# A nanobody against a TFIIS-type domain-containing protein

## Starting design and pose

The starting design is a 120-residue nanobody (VHH) modelled against a TFIIS-type domain-containing protein from Pseudomonadota. All structures and binding effects described here are computed, not measured.

Starting nanobody: EVQLVESGGGLVQPGRSLTLSCAASGFTVRTAIMGWYRQAPGKQRELVAAILGSMINIIDSVRGRFTISRDNAKNSIYLQMNSLRPEDTALYYCARWDVWGYNPDENIYWGQGTQVTVSS

Target, possibly one domain of the full protein: MGILSELNTLLEKIPLWGKLQSVPNEVEALKLRVAALEAAINTTAGGKCPKCGKMTFALERTEADPAFGNLGVQRDVYICSSCNYSKFEQIN

Predicted complex (target, then binder):
């Protein structure tokens, strides 16, 4: 019968002890829910195309800018897979 | 609608100068990505110079001889070509890169081009 066993028994009688024991599980459950929502956002791959209205407008590639690529400028290319309407957006 | 009208080409002797002009309509050049391409006979079209705001790109083969500039009041860009050489002979195109379009590989508006011929 160790002092740690007696201390642990005393702590279990405190009403808040049960809530503290459940906090790690709740945090992990929230982490899983956030991860699932982030995955759903990523797998809802396309946004609304401004020309055809379909939800198929998505980032297809990142590439060197054809006018400034030798200076280190890149661009994102978004393409609507339904109508091929495209956006070219410089990034640095 | 976007239009690009080049002018200023011609036949000149080596060592001379030309200024090419590109008058734009349907958009403002102040914030546009614009530039000059050239295509020599039997060769691929190549970038010569580009401008966006204060950012300028000039290819190495013409650096120090060519300059690009923009006049926002005239809605135009220019290519000053000095110390011209026979290898500069080409059809010179004004170009504008469009942010939107239907060509997923490239989205460039071209002018009709202006011929520059450097010959003795």
């Amino acid at each position: 019968m160790g002092i740690l066993s007696e201390l642990n028994t005393l702590l279990e009688k405190i009403p808040l002890w049960g809530k503290l024991q459940s906090v790690p599980n709740e945090v992990e459950a929230l982490k899983l829910r956030v991860a699932a929502l982030e995955a759903a956002i990523n797998t809802t791959a396309g946004g609304k195309c401004p020309k055809c209205g379909k939800m198929t407008f998505a980032l297809e590639r990142t590439e060197a800018d054809p006018a400034f690529g030798n200076l280190g400028v890149q661009r994102d290319v978004y393409i609507c897979s339904s109508c091929n309407y495209s956006k070219f957006e410089q990034i640095n | 609608e976007v239009q690009l009208v080049e002018s200023g080409g011609g036949l000149v002797q080596p060592g001379r100068s030309l200024t090419l002009s590109c008058a734009a309509s349907g958009f403002t050049v102040r914030t546009a990505i614009m530039g000059w391409y050239r295509q020599a006979p039997g060769k691929q079209r190549e970038l010569v110079a580009a401008i966006l705001g204060s950012m300028i790109n000039i290819i190495d083969s013409v650096r120090g001889r060519f300059t690009i500039s923009r006049d926002n009041a005239k809605n135009s860009i220019y290519l000053q070509m000095n110390s011209l050489r026979p290898e500069d002979t080409a059809l010179y195109y004004c170009a504008r890169w469009d942010v939107w379009g239907y060509n997923p590989d490239e989205n460039i508006y071209w002018g009709q081009g202006t011929q520059v011929t450097v010959s003795s």

Residues are numbered sequentially along each chain, without an antibody numbering scheme.

The nanobody's CDR3 loop lies along a target strand, making backbone hydrogen bonds with Ser86 and Phe88, while its own Trp100 and Tyr102 rest against target Tyr85. CDR2 gathers around target Phe68, which the binder meets with Ala50, Leu52, Met55 and Asn57, along with Ile33 of CDR1. Each design below makes one swap in the template, meaning the best design so far, and is compared with it.

## CDR3 along the target strand

Gly101Thr adds a side chain in CDR3, where glycine makes only a backbone hydrogen bond with target Ser86. The design is predicted to bind much more tightly and becomes the template. Threonine keeps the bond and also touches target Phe88. Its short, beta-branched side chain suits an extended backbone, so it may steady the strand pairing while adding contact.

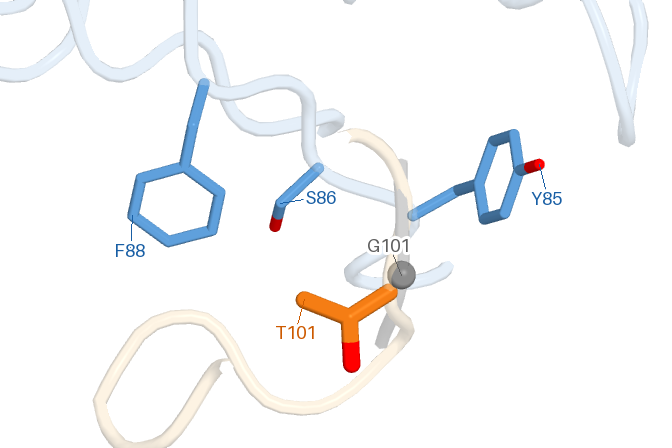
Gly101Thr beside target Tyr85, Ser86 and Phe88, with the old side chain in gray, the new one in orange and target residues in blue. Each close-up shows one of several predicted models, with close polar atoms joined by dashes; the text counts only contacts that most of the models share.

## CDR2 and the aromatic contacts of CDR3

Ile56Leu changes a CDR2 residue that only grazes target Phe68 and Leu71. Predicted binding is about the same, and the template keeps isoleucine. Leucine brushes the same residues just as lightly, which probably explains why this similarly sized side chain makes little difference.

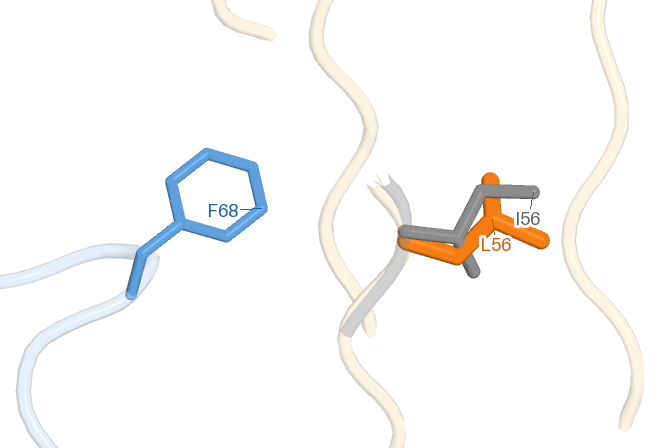
Ile56Leu next to target Phe68.

In CDR3, Trp100Arg replaces a ring that lies against target Pro50, Phe57, Tyr85, Ser86 and Lys87. The result is a far poorer predicted binder. It cannot be placed reliably on the target, so its contacts are unknown. Arginine plausibly lacks the broad nonpolar face this patch suits, and would bring positive charge near target Lys87.

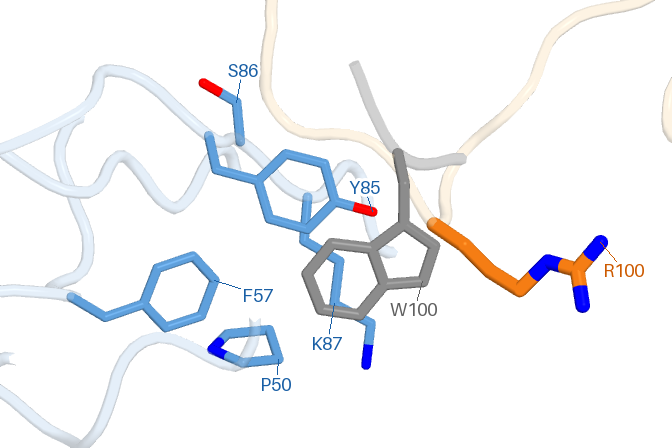
Trp100Arg laid onto the template's pose, among target Pro50, Phe57, Tyr85 and Lys87.

Asn57Tyr alters the CDR2 residue that hydrogen-bonds to target Asn70 and the backbone of Ala67 while touching Phe68 and Leu71. This design is predicted to bind much worse. Its position on the target is uncertain, but tyrosine is probably too long to reproduce the bonds of the compact amide.

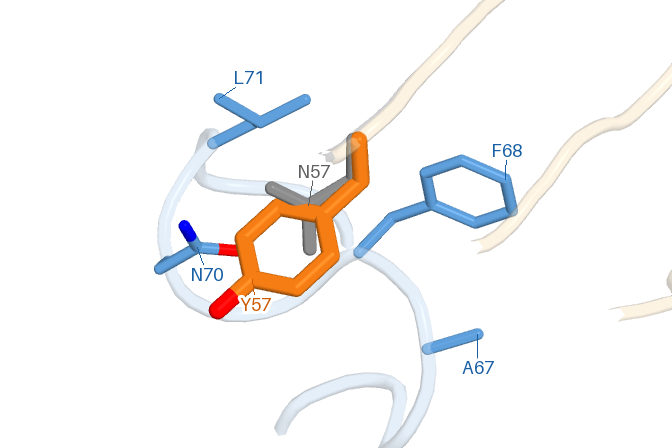
Asn57Tyr overlaid on the template's pose, with target Ala67, Phe68, Asn70 and Leu71.

## CDR3 near target Glu60 and Arg61

Pro104Arg replaces a CDR3 proline that touches target Ile79 and hydrogen-bonds through its backbone to Arg61. The design is a better predicted binder, and the swap joins Gly101Thr in the template. Arginine retains the Ile79 contact, lies against target Glu60 in a salt bridge, and makes a backbone hydrogen bond to Ser86. The salt bridge likely helps offset the nearby positive charge of target Arg61.

Other contacts shift too, so the gain may not be purely local. Binder Met55, Thr101 and Tyr102 now reach target Val73, Ser86 and Asn84, respectively. Binder Ala50 loses target Ala67, binder Trp100 loses target Ser86, and binder Asn107 gives up a hydrogen bond to target Arg75.

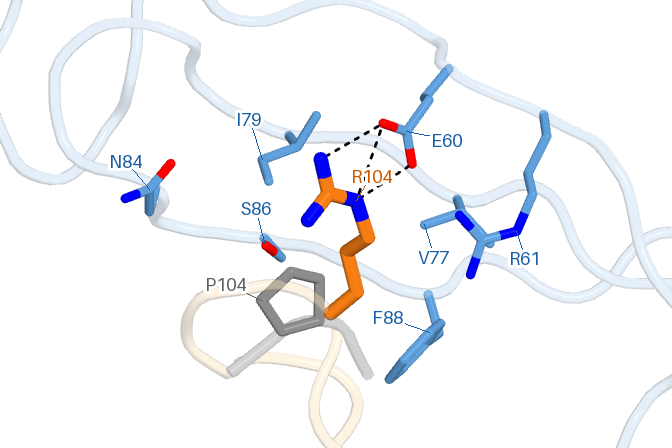
Pro104Arg with target residues including Glu60, Arg61, Ile79 and Ser86.

## CDR2 near target Asn70

Asn57Gly removes the side chain that bonds to target Ala67 and Asn70 and rests against Phe68 and Leu71. The nanobody is predicted to bind far more weakly, and no dependable pose emerges. Since both glycine and tyrosine do badly here, asparagine's particular reach and hydrogen bonding appear to matter.

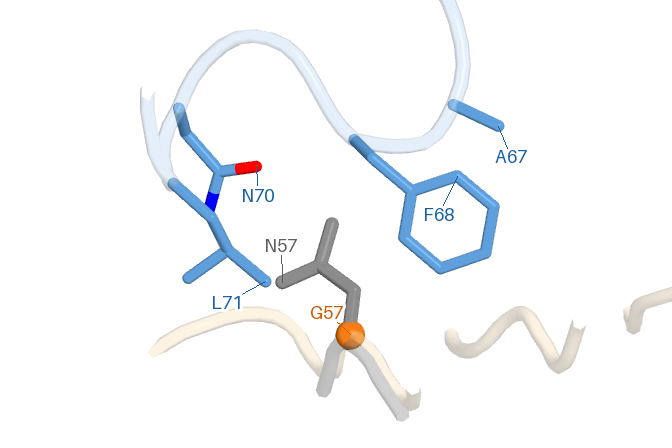
Asn57Gly placed on the template's pose, near target Ala67, Phe68, Asn70 and Leu71.

## The nonpolar side chains of CDR3

Val99Trp enlarges a residue that meets target Phe88 through both a backbone hydrogen bond and side-chain contact. This design is predicted to bind worse, so valine stays. The backbone bond survives, but tryptophan leans on target Gln90 instead of Phe88. The binder gains contacts through Ile33, Ala50 and Asn107 and loses some through Met55, Thr101 and Tyr102, suggesting that the bulky ring nudges it into a less favorable fit.

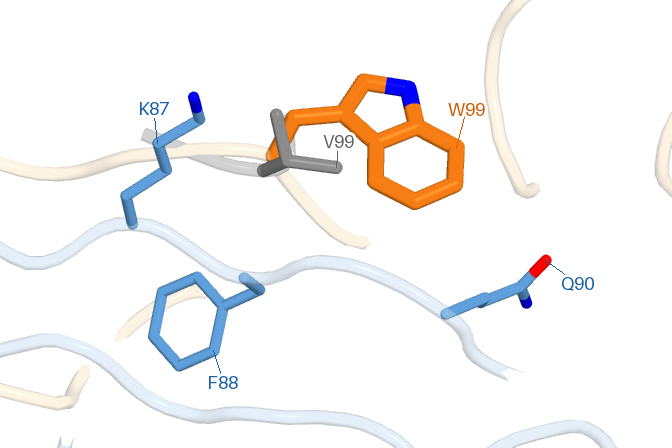
Val99Trp alongside target Lys87, Phe88 and Gln90.

Trp100Asp puts a short acid in place of the ring spanning target Pro50, Phe57, Tyr85 and Lys87. It gives a much poorer predicted binder. Aspartate touches and hydrogen-bonds to Tyr85 but reaches none of the others, and forms no salt bridge with Lys87. The polar bond apparently cannot replace the lost nonpolar coverage.

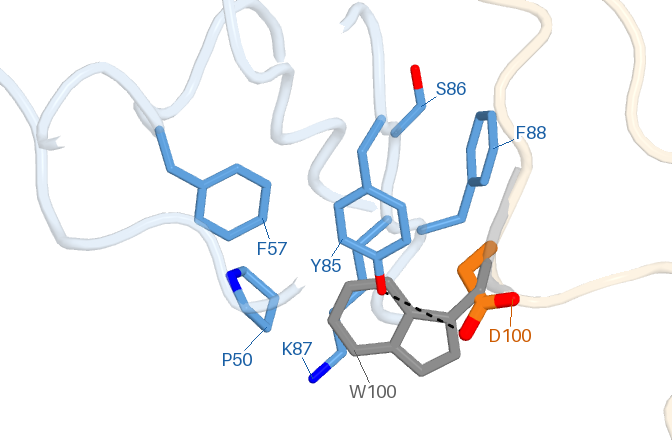
Trp100Asp with target residues including Pro50, Phe57, Tyr85 and Lys87.

Trp100Gln exchanges the same ring, on the same patch, for a neutral amide. The design is predicted to bind much more weakly. Like aspartate, glutamine hydrogen-bonds to target Tyr85 and leaves the rest of the patch untouched. Positive, negative and neutral replacements all fall far short, pointing to the missing aromatic surface more than to charge. The template keeps Trp100.

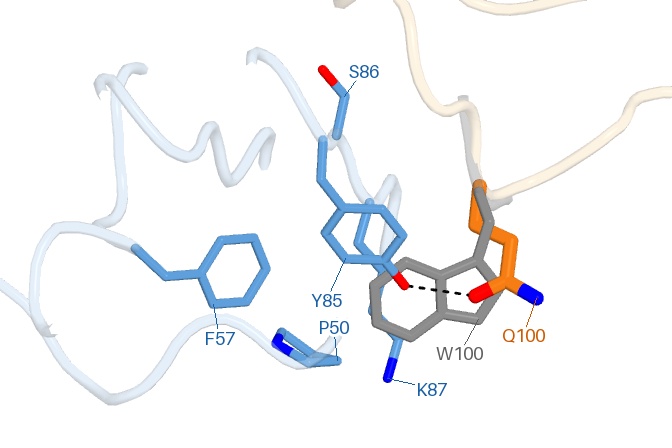
Trp100Gln with target Pro50, Phe57, Tyr85, Ser86 and Lys87.

## The acidic residues of CDR3 and the contact with target Phe68

Glu106Met removes a CDR3 charge that forms a salt bridge with target Arg75 while sitting near the like-charged Glu63. The design is predicted to bind far worse, and its pose is unresolved. Losing the salt bridge probably costs more than is gained by easing repulsion from Glu63.

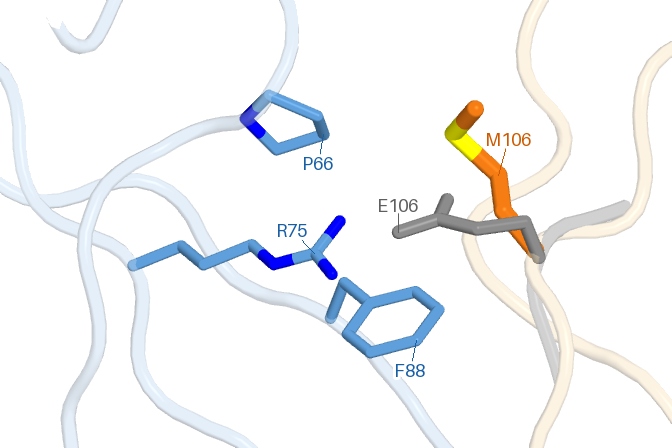
Glu106Met superimposed on the template's pose, with target Pro66, Arg75 and Phe88.

Leu52Val shortens a CDR2 side chain that rests on target Phe68. A much poorer predicted binder results, with no trustworthy placement on the target. Valine is also nonpolar, but it branches closer to the backbone and may fail to reach the ring or may distort the loop.

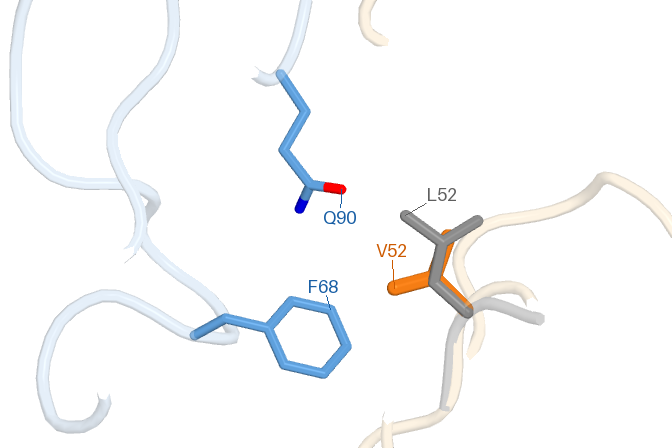
Leu52Val laid onto the template's pose, beside target Phe68 and Gln90.

Asp105Phe introduces a ring at a CDR3 position that only skims target Phe88. This nanobody is predicted to bind much more weakly and has no reliable pose. The contacts do not explain the loss, though aspartate may help shape the loop between binder Arg104 and Glu106. The template remains unchanged.

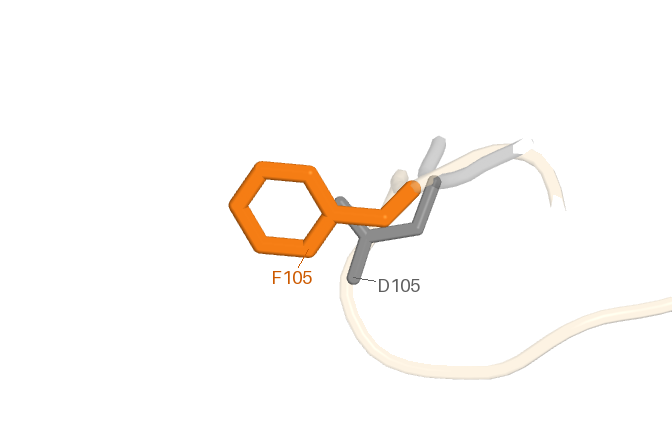
Asp105Phe, with no target residue close enough to be drawn.

## Target Glu60, the CDR2 edge and the paired strand

Arg104Leu replaces the arginine that pairs with target Glu60, touches Ile79 and makes a backbone hydrogen bond to Ser86. The design is predicted to bind much worse. Leucine settles against target Val77, Ile79, Ser86 and Phe88, but the salt bridge and hydrogen bond are gone, and binder Thr101 and Tyr102 lose contacts. Nonpolar packing here seems a poor substitute for arginine's polar interactions.

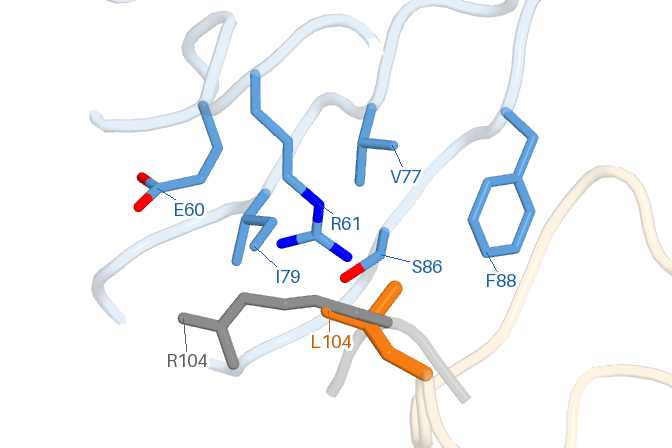
Arg104Leu with target Glu60, Arg61, Val77, Ile79, Ser86 and Phe88.

Ile56Phe enlarges the CDR2 residue lying at the fringe of target Phe68 and Leu71. It yields a far poorer predicted binder whose placement is uncertain. Such light contacts do not account for the drop. Since leucine is tolerated, the larger, rigid ring may disturb the shape of CDR2.

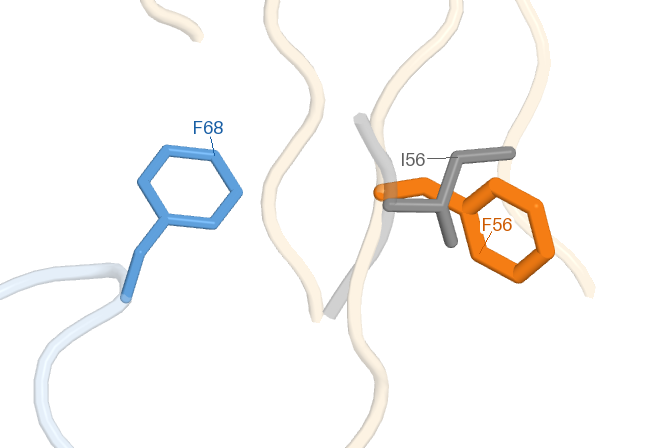
Ile56Phe overlaid on the template's pose, near target Phe68.

Arg104Glu reverses the charge that pairs with target Glu60 and sits close to Arg61. The design is predicted to bind far more weakly. Glutamate does form a salt bridge with Arg61, but loses target Glu60, Ile79 and Ser86, and binder Asn103 loses its backbone bond to target Asn84. The new charge pair seemingly comes at the expense of the loop's wider fit, and Arg104 stays.

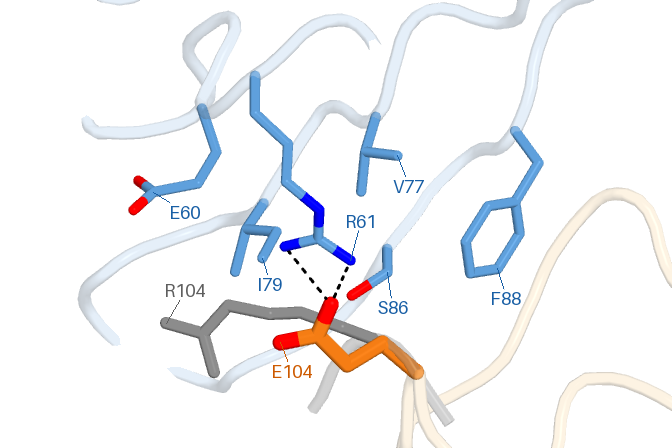
Arg104Glu with target residues including Glu60, Arg61, Ile79 and Ser86.

Thr101Leu lengthens the CDR3 residue that pairs with the backbone of target Ser86 and touches both Ser86 and Phe88. This design is predicted to bind far worse, and no clear pose is found. Leucine is larger and lacks both the beta branch and the hydroxyl, so it may crowd or loosen the strand pairing that threonine supports.

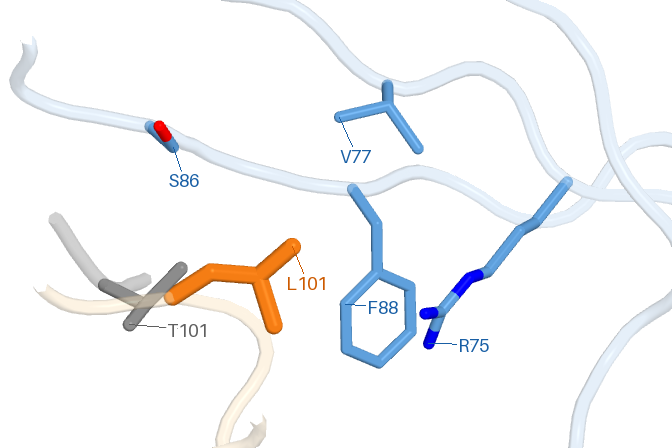
Thr101Leu with target Arg75, Val77, Ser86 and Phe88.

## The whole interface

The best design overall is Gly101Thr+Pro104Arg. It is predicted to bind much more tightly than the starting nanobody, with moderate confidence in the modelled interface.

Final nanobody: EVQLVESGGGLVQPGRSLTLSCAASGFTVRTAIMGWYRQAPGKQRELVAAILGSMINIIDSVRGRFTISRDNAKNSIYLQMNSLRPEDTALYYCARWDVWTYNRDENIYWGQGTQVTVSS

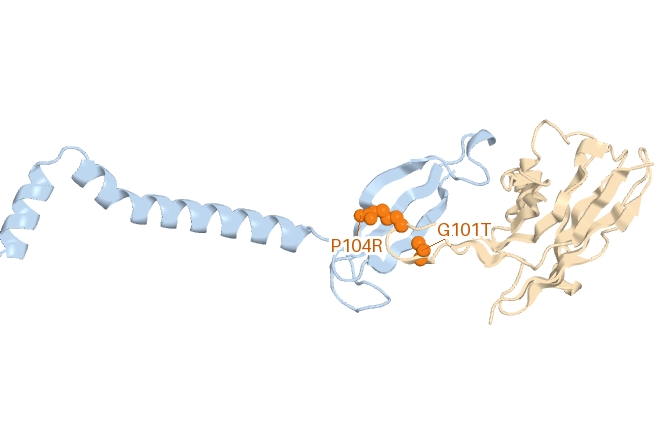
The final complex, with the target in pale blue, the binder in pale orange and the Gly101Thr+Pro104Arg side chains as orange spheres.

## What the target wants from a binder

The predictions favor a CDR3 whose backbone pairs with target Asn84, Ser86 and Phe88. Along this stretch the binder does best with compact, beta-branched Val99 and Thr101, flanking a large aromatic Trp100 that covers target Pro50, Phe57, Tyr85 and Lys87. Further along, they favor matched charges: binder Arg104 with target Glu60, and binder Glu106 with target Arg75. In CDR2, nonpolar Leu52 sits against target Phe68, and the small amide of binder Asn57 bonds to target Ala67 and Asn70.

The predictions argue against extra bulk at binder positions 99 and 101, polar replacements for Trp100, removing the charge at 104 or 106, shortening Leu52, and making Asn57 much larger or smaller. Light contact does not make a position free to change: binder position 56 accepts leucine, but phenylalanine there or at 105 sharply weakens predicted binding.